Interviewer: We have two sequences to work from. The target is a DUF5615 domain-containing protein from Lewinellaceae.
Target: MKFLVDTQLPFKLAVALRRMGFEASHTTDYKNGHLLDDEKIREIAIENQQVIITKDADFFNAYILFGAPPKVLYLTFGNISNKALLTYFQDHFEAIYDLFDADSEIIELSRAGYADRTLST
The binder is an 83-residue minibinder, and it is our first baseline.
Starting binder: MKIETLFKLIDIILKIIKEEIKKLKGKKREEYTKAYKRLKRHVANFRKSAKKKGKEEEESSLKQAREYLLHAEVLLSLVIKEQ

Co-folded model of the target and the binder:
Amino acid sequence: MKFLVDTQLPFKLAVALRRMGFEASHTTDYKNGHLLDDEKIREIAIENQQVIITKDADFFNAYILFGAPPKVLYLTFGNISNKALLTYFQDHFEAIYDLFDADSEIIELSRAGYADRTLST
Amino acid sequence: MKIETLFKLIDIILKIIKEEIKKLKGKKREEYTKAYKRLKRHVANFRKSAKKKGKEEEESSLKQAREYLLHAEVLLSLVIKEQ
């Protein structure tokens, strides 16, 4: 399972995920990746079978409108330091990974922990 | 709160979404209609499943009903913003 860290999130988050043993890239790994709009980032994630990690509501809204793919990890911390962000990922990401592996499609991660936002039957 | 109250709220919001979609045109009307139909289908399937589970799974069913309510509220907000 592969992850794509959105431009507005720090590159070191992708590095931290790789150090934890997960396949992760950052949008700046692509040519002119910092210029990619949300639609292009979604297209890349679909083509490469990547889960998008983002704080941008546009990806959550696109899930509401179009569903998965792509799967989305939606961050709603507000203002947060990189150190605190990495700590939340260290604390919760293995559980979040297991939910995506069990066919969850969209998960919210916040200061309250994680919540599965997937439409289930 | 009872799960039937949540289903009534979801049904009300879905009805409003359907009416507000009529104000959209072209590709946007198509996209929102598809999203509405998908959500409606998931709610219908969940309602059927929740009836079978009974009281022992009531808390889990209430949690899931609140997720559908959230999705309905967000979709309504998006339809209104699109106008």
């Amino acid at each position: 399972m592969k992850f794509l860290v959105d431009t507005q999130l720090p590159f070191k988050l992708a590095v931290a995920l790789r150090r934890m043993g997960f396949e992760a890239s950052h949008t700046t790994d692509y040519k002119n990746g910092h210029l990619l709009d949300d639609e292009k980032i979604r297209e890349i994630a679909i083509e490469n079978q990547q889960v998008i990690i983002t704080k941008d509501a546009d990806f959550f809204n696109a899930y509401i409108l179009f569903g998965a793919p792509p799967k989305v990890l939606y961050l709603t911390f507000g203002n947060i330091s990189n150190k605190a962000l990495l700590t939340y990922f260290q604390d919760h990401f293995e559980a979040i990974y297991d939910l995506f592996d069990a066919d969850s499609e969209i998960i919210e991660l916040s200061r309250a922990g994680y919540a599965d936002r997937t439409l289930s039957t | 709160m009872k799960i039937e109250t949540l289903f009534k709220l979801i049904d009300i919001i879905l009805k409003i979404i359907k009416e507000e979609i009529k104000k959209l045109k072209g590709k946007k009307r198509e996209e929102y209609t598809k999203a509405y139909k998908r959500l409606k289908r998931h709610v219908a399937n969940f309602r059927k499943s929740a009836k079978k589970k009974g009281k022992e799974e009531e808390e889990s069913s209430l949690k899931q009903a609140r997720e559908y309510l959230l999705h309905a509220e967000v979709l309504l907000s998006l339809v209104i913003k699109e106008q």
Where do they meet?

Designer: On the target, at a helix carrying F60, N61, Y63, I64, L65 and F66, and at a stretch from D116 through R117, T118, L119 and S120 to T121. The binder uses its second helix, roughly E31 to R53, and its third, roughly S61 to L78. Nobody has measured binding here: the structures and the effects we discuss all come from a prediction model.

Interviewer: First round: Y32→F + R38→M. Binder Y32 packs against target L65, and R38 hydrogen-bonds to the backbone of I64. Good or bad for binding?

Designer: Bad, by prediction. F32 still covers L65, but M38 has no steady contact. Methionine's side chain can't replace arginine's hydrogen bond, which may be the cost. The baseline stays.

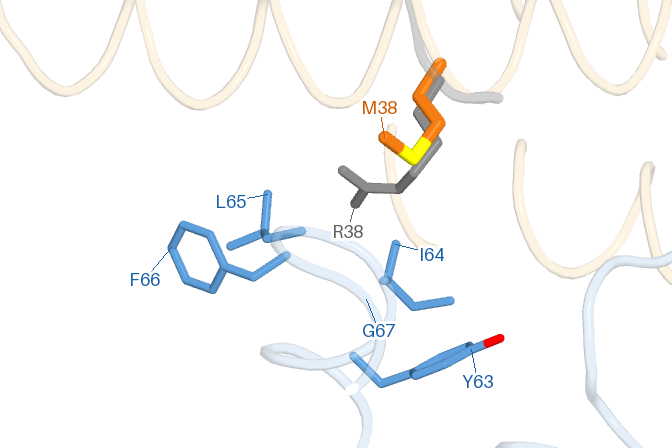
R38→M near target Y63, I64, L65, F66 and G67; old side chain gray, new one orange, target residues blue. These views use one predicted model apiece and draw its polar contacts as dashes; the discussion ignores those that don't recur across predictions.

Interviewer: Next, A35→Q + R38→H. A35 is a small residue resting on L65, and R38 has that backbone bond to I64. Would this pair be a step backward for this binder?

Designer: Yes, predicted binding worsens greatly, and the model can't settle on a reliable pose, so there are no new contacts to read. Glutamine is larger and more polar than alanine, a doubtful match for greasy L65, but the two changes can't be separated.

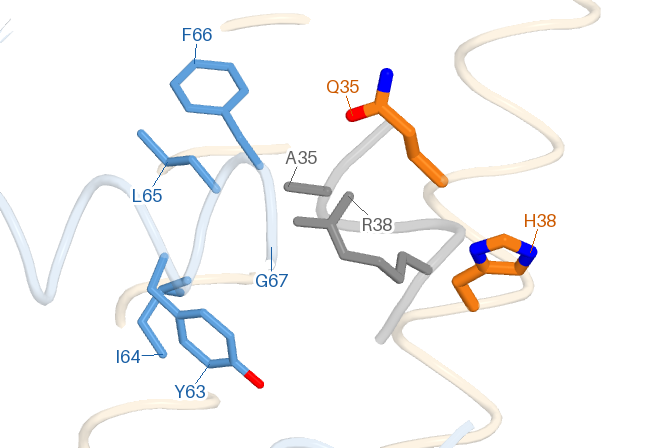
A35→Q and R38→H near target Y63, I64, L65, F66 and G67.

Interviewer: Now K53→R + E67→N. K53 has no steady contact, while E67 forms a salt bridge with target R117. What's the binding verdict?

Designer: Favorable: the model expects stronger binding, so both changes carry forward into a new baseline. N67 gives up the salt bridge but hydrogen-bonds to the backbone of R117 and T118 and packs on R117. R53 still touches nothing steadily, so the gain more likely comes from asparagine's polar amide, though the pair was never split.

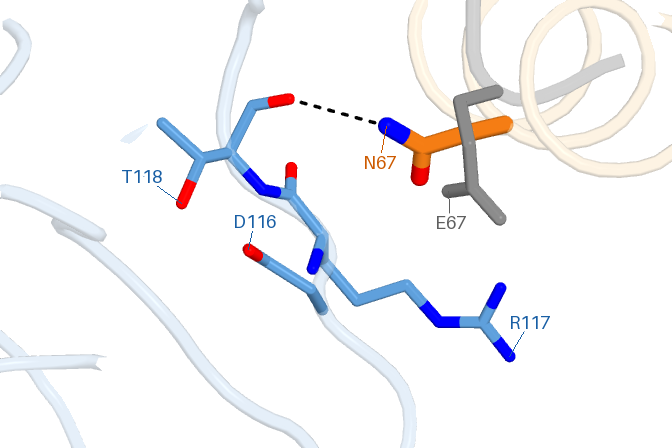
E67→N beside target D116, R117 and T118.

Interviewer: On that baseline, H42→V + L70→W. H42 packs on L119, and L70 on R117. Good or bad for binding?

Designer: Bad, in the model's view. V42 keeps L119, and W70 even adds F60 to R117. Meanwhile L78, unchanged itself, loses L65. Perhaps the bulky tryptophan disturbs its surroundings, but the contacts don't settle it. The baseline holds.

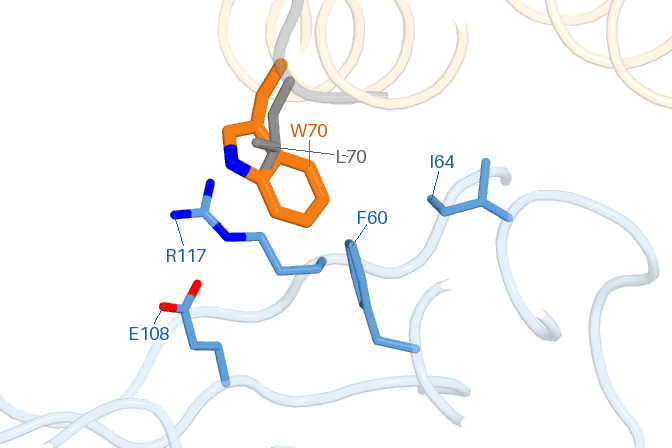
L70→W near target F60, I64, E108 and R117.

Interviewer: N67→M + V74→L. N67 has its backbone bonds to R117 and T118, and V74 packs on F60 and I64. Would this be a step backward?

Designer: Yes, a large one by prediction. The binder shifts in its pose: M67 has only a marginal contact with F60, and L74 moves to N61 and L65. Methionine's nonpolar side chain can't replace asparagine's hydrogen bonds, a likely part of the loss. The baseline is unchanged.

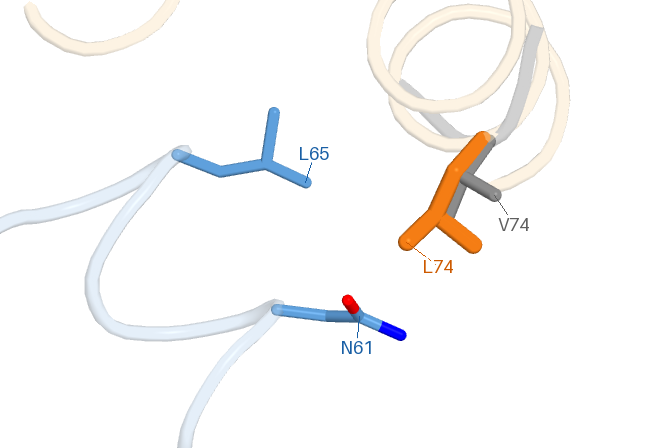
V74→L beside target N61 and L65, with the old binder laid onto the new pose.

Interviewer: Q64→N + H71→W. Q64 only grazes T118 and S120. H71 packs on Y63, I64 and L119 and hydrogen-bonds to the backbone of R117. What's the binding verdict?

Designer: Indifferent: no real change is predicted, so the baseline stays. W71 keeps every one of those contacts, including the hydrogen bond, and N64 gains bonds to S120. Tryptophan is large and aromatic yet can still hydrogen-bond, which probably explains why it is tolerated.

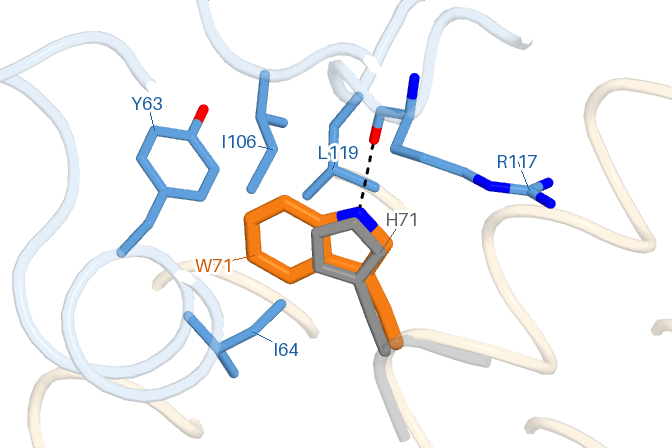
H71→W near target Y63, I64, I106, R117 and L119.

Interviewer: N67→Y + H71→F, then, at the same two hydrogen-bonding positions. Good or bad for binding?

Designer: Bad, and the predicted drop is large. Y67 bonds to R117's side chain but loses the backbone bonds. F71 packs on F60, I64, R117 and L119, yet its hydrogen bond is gone. Phenylalanine's side chain has no polar group to make one, a plausible reason, though two changes share the blame. The baseline stands.

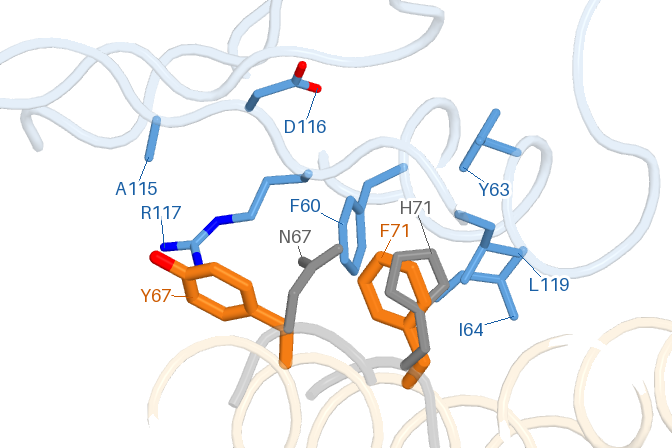
N67→Y and H71→F near target F60, Y63, I64, A115, D116, R117 and L119.

Interviewer: R38→I + L70→E. In the baseline R38 packs on L119, and L70 on R117. Would this be a step backward?

Designer: Yes, predicted binding worsens. E70 does form a salt bridge with R117, as opposite charges should, but I38 hardly reaches L119. Isoleucine is shorter than arginine, which may matter more than the new bridge. The baseline is kept.

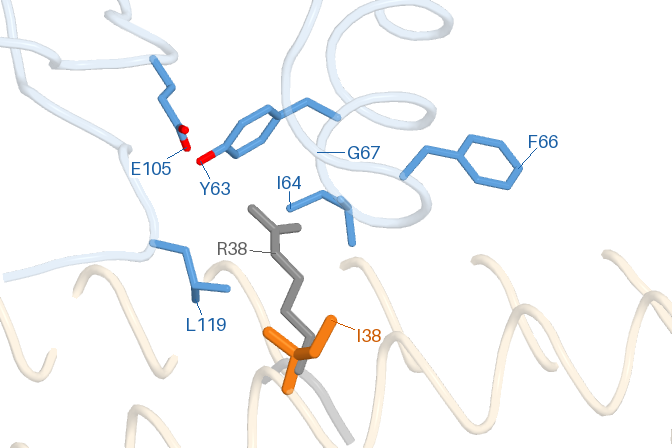
R38→I near target Y63, I64, F66, G67, E105 and L119.

Interviewer: L75→V + L78→T. L75 packs on I64, and L78 on N61, I64 and L65. What's the binding verdict?

Designer: Unfavorable: weaker binding is predicted. V75 makes only light contact with I64 and L65, and T78 loses I64. New contacts to T121 from F46 and S49 don't make up for it. Both replacements are smaller, so they probably fill the greasy patch less well. No change to the baseline.

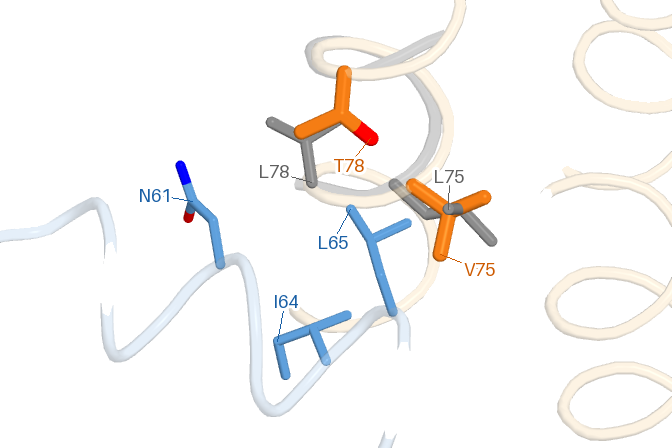
L75→V and L78→T near target N61, I64 and L65.

Interviewer: H71→D + L78→Q. That touches H71, with its packing and its bond to R117's backbone, and L78 on its three target residues. Good or bad for binding?

Designer: Bad, by a wide predicted margin, with no trustworthy pose to inspect. Putting a charged and a polar side chain against I64, L65 and L119 is an unpromising swap, but the share of each is unknown. We keep the baseline.

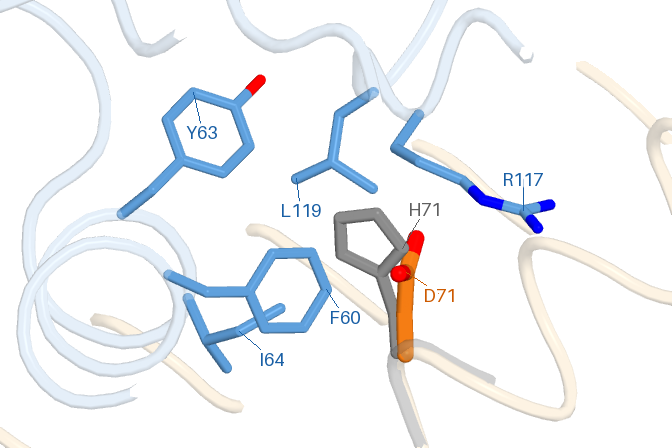
H71→D near target F60, Y63, I64, R117 and L119, with the variant laid onto the earlier design's pose.

Interviewer: A35→F + L70→V. A35 sits on L65, and L70 on R117. Would that be a step backward?

Designer: Yes, and the model expects a big loss. F35 reaches both L65 and F66, but E31 loses F66 and Y32 loses L65. V70 makes only faint contact with F60 and R117. Phenylalanine is much bulkier than alanine and may crowd out its neighbors. The baseline survives.

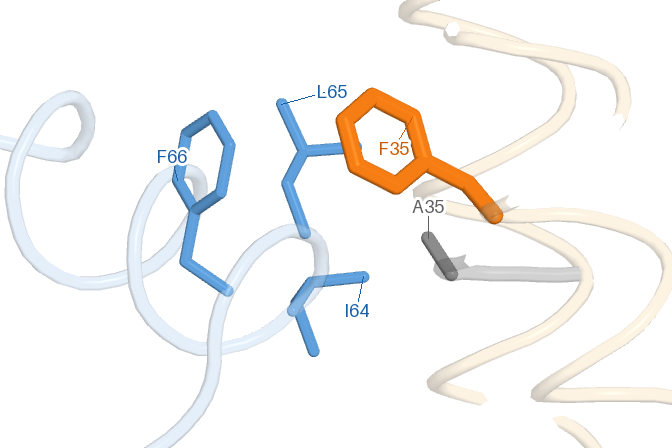
A35→F near target I64, L65 and F66.

Interviewer: Y32→M + Q64→R. Y32 packs on L65, and Q64 has its slight contact with T118 and S120. What's the binding verdict?

Designer: Indifferent: the prediction barely moves, and the baseline stays. M32 still packs on L65, and R64 reaches T121, packing there and bonding to its backbone. Methionine is greasy enough to serve L65, so an aromatic ring seems unnecessary at 32.

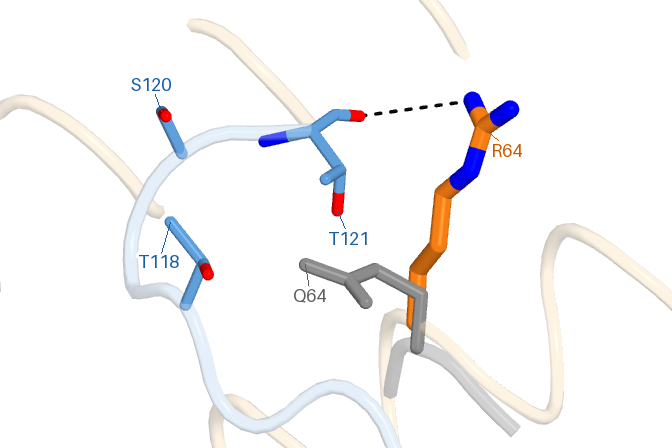
Q64→R near target T118, S120 and T121.

Interviewer: E31→P + L78→A. E31 packs on F66, and L78 on N61, I64 and L65. Good or bad for binding?

Designer: Bad, with a large predicted loss. P31 keeps F66, but A78 retains just a weak contact with N61, and N67 loses its bond to R117's backbone. Alanine is too small to fill leucine's space, and proline tends to disrupt helices. Either could contribute. The baseline remains.

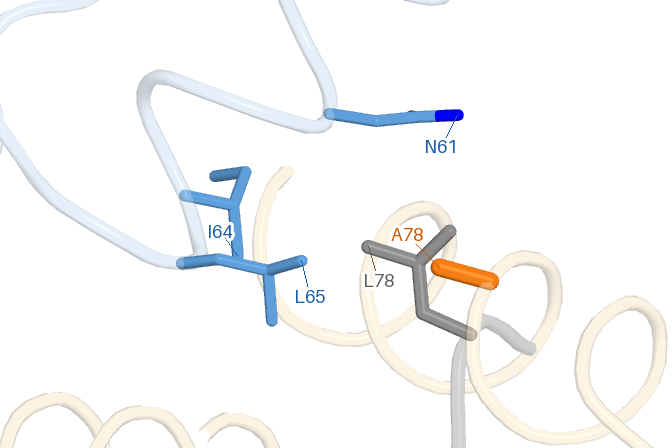
L78→A near target N61, I64 and L65.

Interviewer: V74→L + L78→A. V74 packs on F60 and I64, next to L78's patch. Would this be a step backward?

Designer: Yes, far backward by prediction, and again no dependable pose emerges. The likely problem is poor filling of the greasy surface, with one side chain enlarged and the other cut down, but the pair can't be untangled. Same baseline.

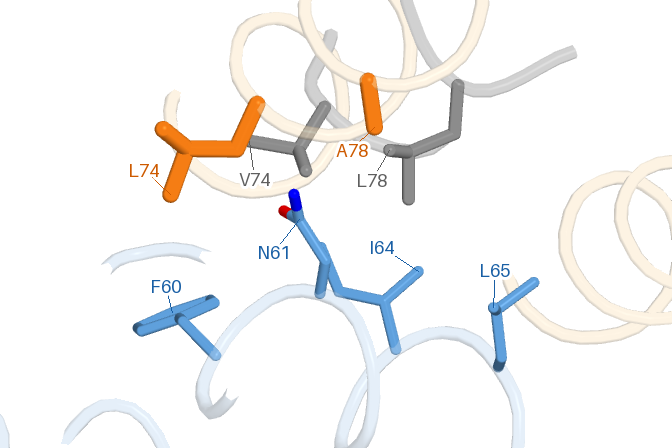
V74→L and L78→A near target F60, N61, I64 and L65.

Interviewer: H42→K + Q64→M. H42 packs on L119, and Q64 only brushes T118 and S120. What's the binding verdict?

Designer: Favorable: stronger binding is predicted, and both changes join the baseline. K42 still packs on L119, while M64 has no steady contact. N67 now bonds to D116's backbone and R117's side chain instead of the backbone of R117 and T118. Those contacts don't clearly explain the gain.

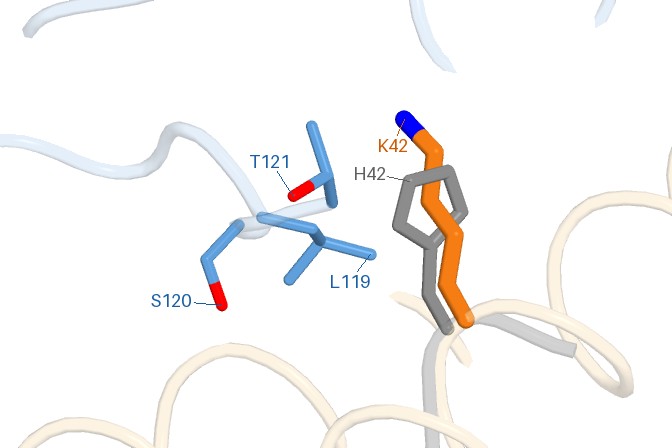
H42→K near target L119, S120 and T121.

Interviewer: From there, I13→T + K63→E. Neither residue has a steady target contact. Good or bad for binding?

Designer: Neither, as far as the model can tell, so the baseline stays. T13 and E63 don't touch the target either. L78 loses L65, yet the prediction hardly responds. Changes this far from the interface probably have little direct say.

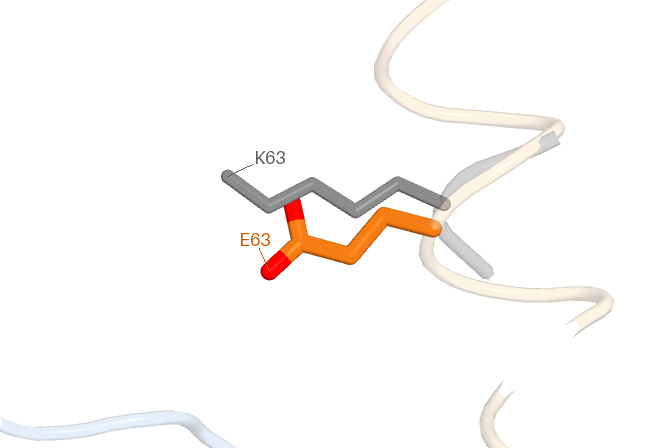
K63→E, with no target residue close enough to be drawn.

Interviewer: S61→D + V74→I. S61 touches nothing steadily, and V74 packs on F60 and I64. Would this be a step backward?

Designer: No, more like standing still, by prediction. I74 keeps both F60 and I64, and D61 stays out of contact. Valine and isoleucine are similar, branched and greasy, which likely explains the tolerance. The baseline is unchanged.

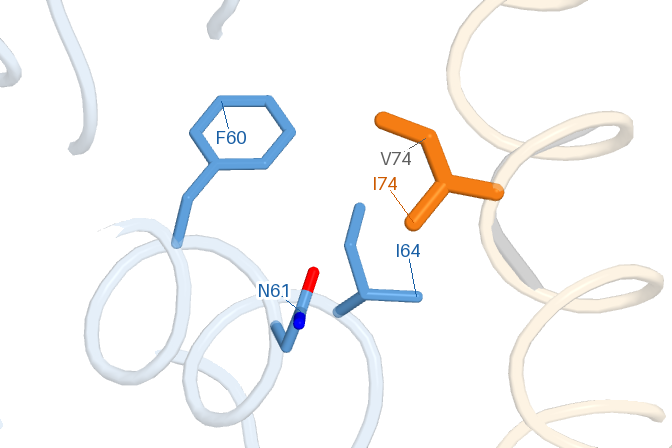
V74→I near target F60, N61 and I64.

Interviewer: L75→I + L78→R. L75 packs on I64, and L78 on N61, I64 and L65. What's the binding verdict?

Designer: Unfavorable: weaker binding is predicted. I75 holds I64, but R78 keeps only N61. A charged arginine is a poor substitute for leucine against I64 and L65, the likelier fault here. The baseline stands.

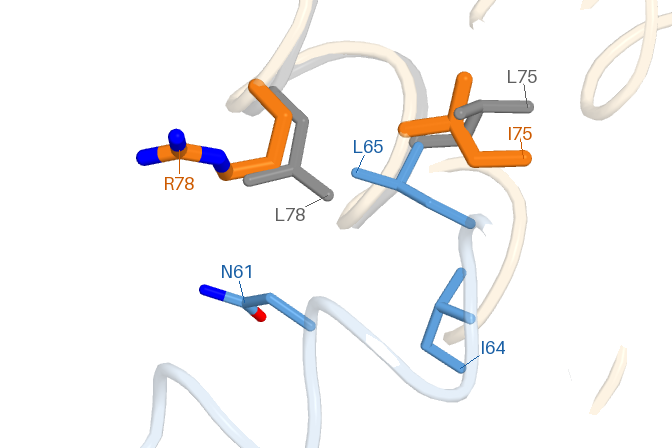
L75→I and L78→R near target N61, I64 and L65.

Interviewer: So which design is best overall?

Designer: The baseline carrying H42→K, K53→R, Q64→M and E67→N. It is predicted to bind far better than the start.
Final binder: MKIETLFKLIDIILKIIKEEIKKLKGKKREEYTKAYKRLKRKVANFRKSAKKRGKEEEESSLKMARNYLLHAEVLLSLVIKEQ

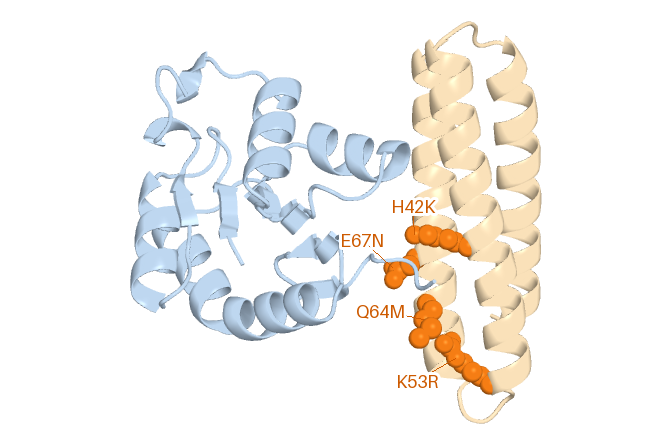
The whole final complex, target pale blue and binder pale orange, with side chains that differ from the start as orange spheres.

Interviewer: What does this target want from a binder?

Designer: The predictions favor a greasy strip on the third helix, facing F60, I64 and L65. Leucine looks best at 78: every replacement tried there, small, polar or charged, sits in a losing pair. Position 74 accepts valine or isoleucine, while leucine appears only in losing pairs. Keep leucine at 75 and 70, with less certainty, since their replacements always had partners.

Around R117, polar side chains matter. Asparagine suits 67, and methionine and tyrosine there both came with large losses. At 71, histidine or tryptophan can pack and still hydrogen-bond; phenylalanine and aspartate fared badly in their pairs.

On the second helix, keep arginine at 38 and small alanine at 35. Position 32 needs something greasy for L65, and methionine will do. Lysine works at 42, over L119. Position 64 is forgiving.

Avoid charge or undersized side chains against I64 and L65, bulk at 35, and proline at 31, remembering that paired changes leave each individual blame uncertain.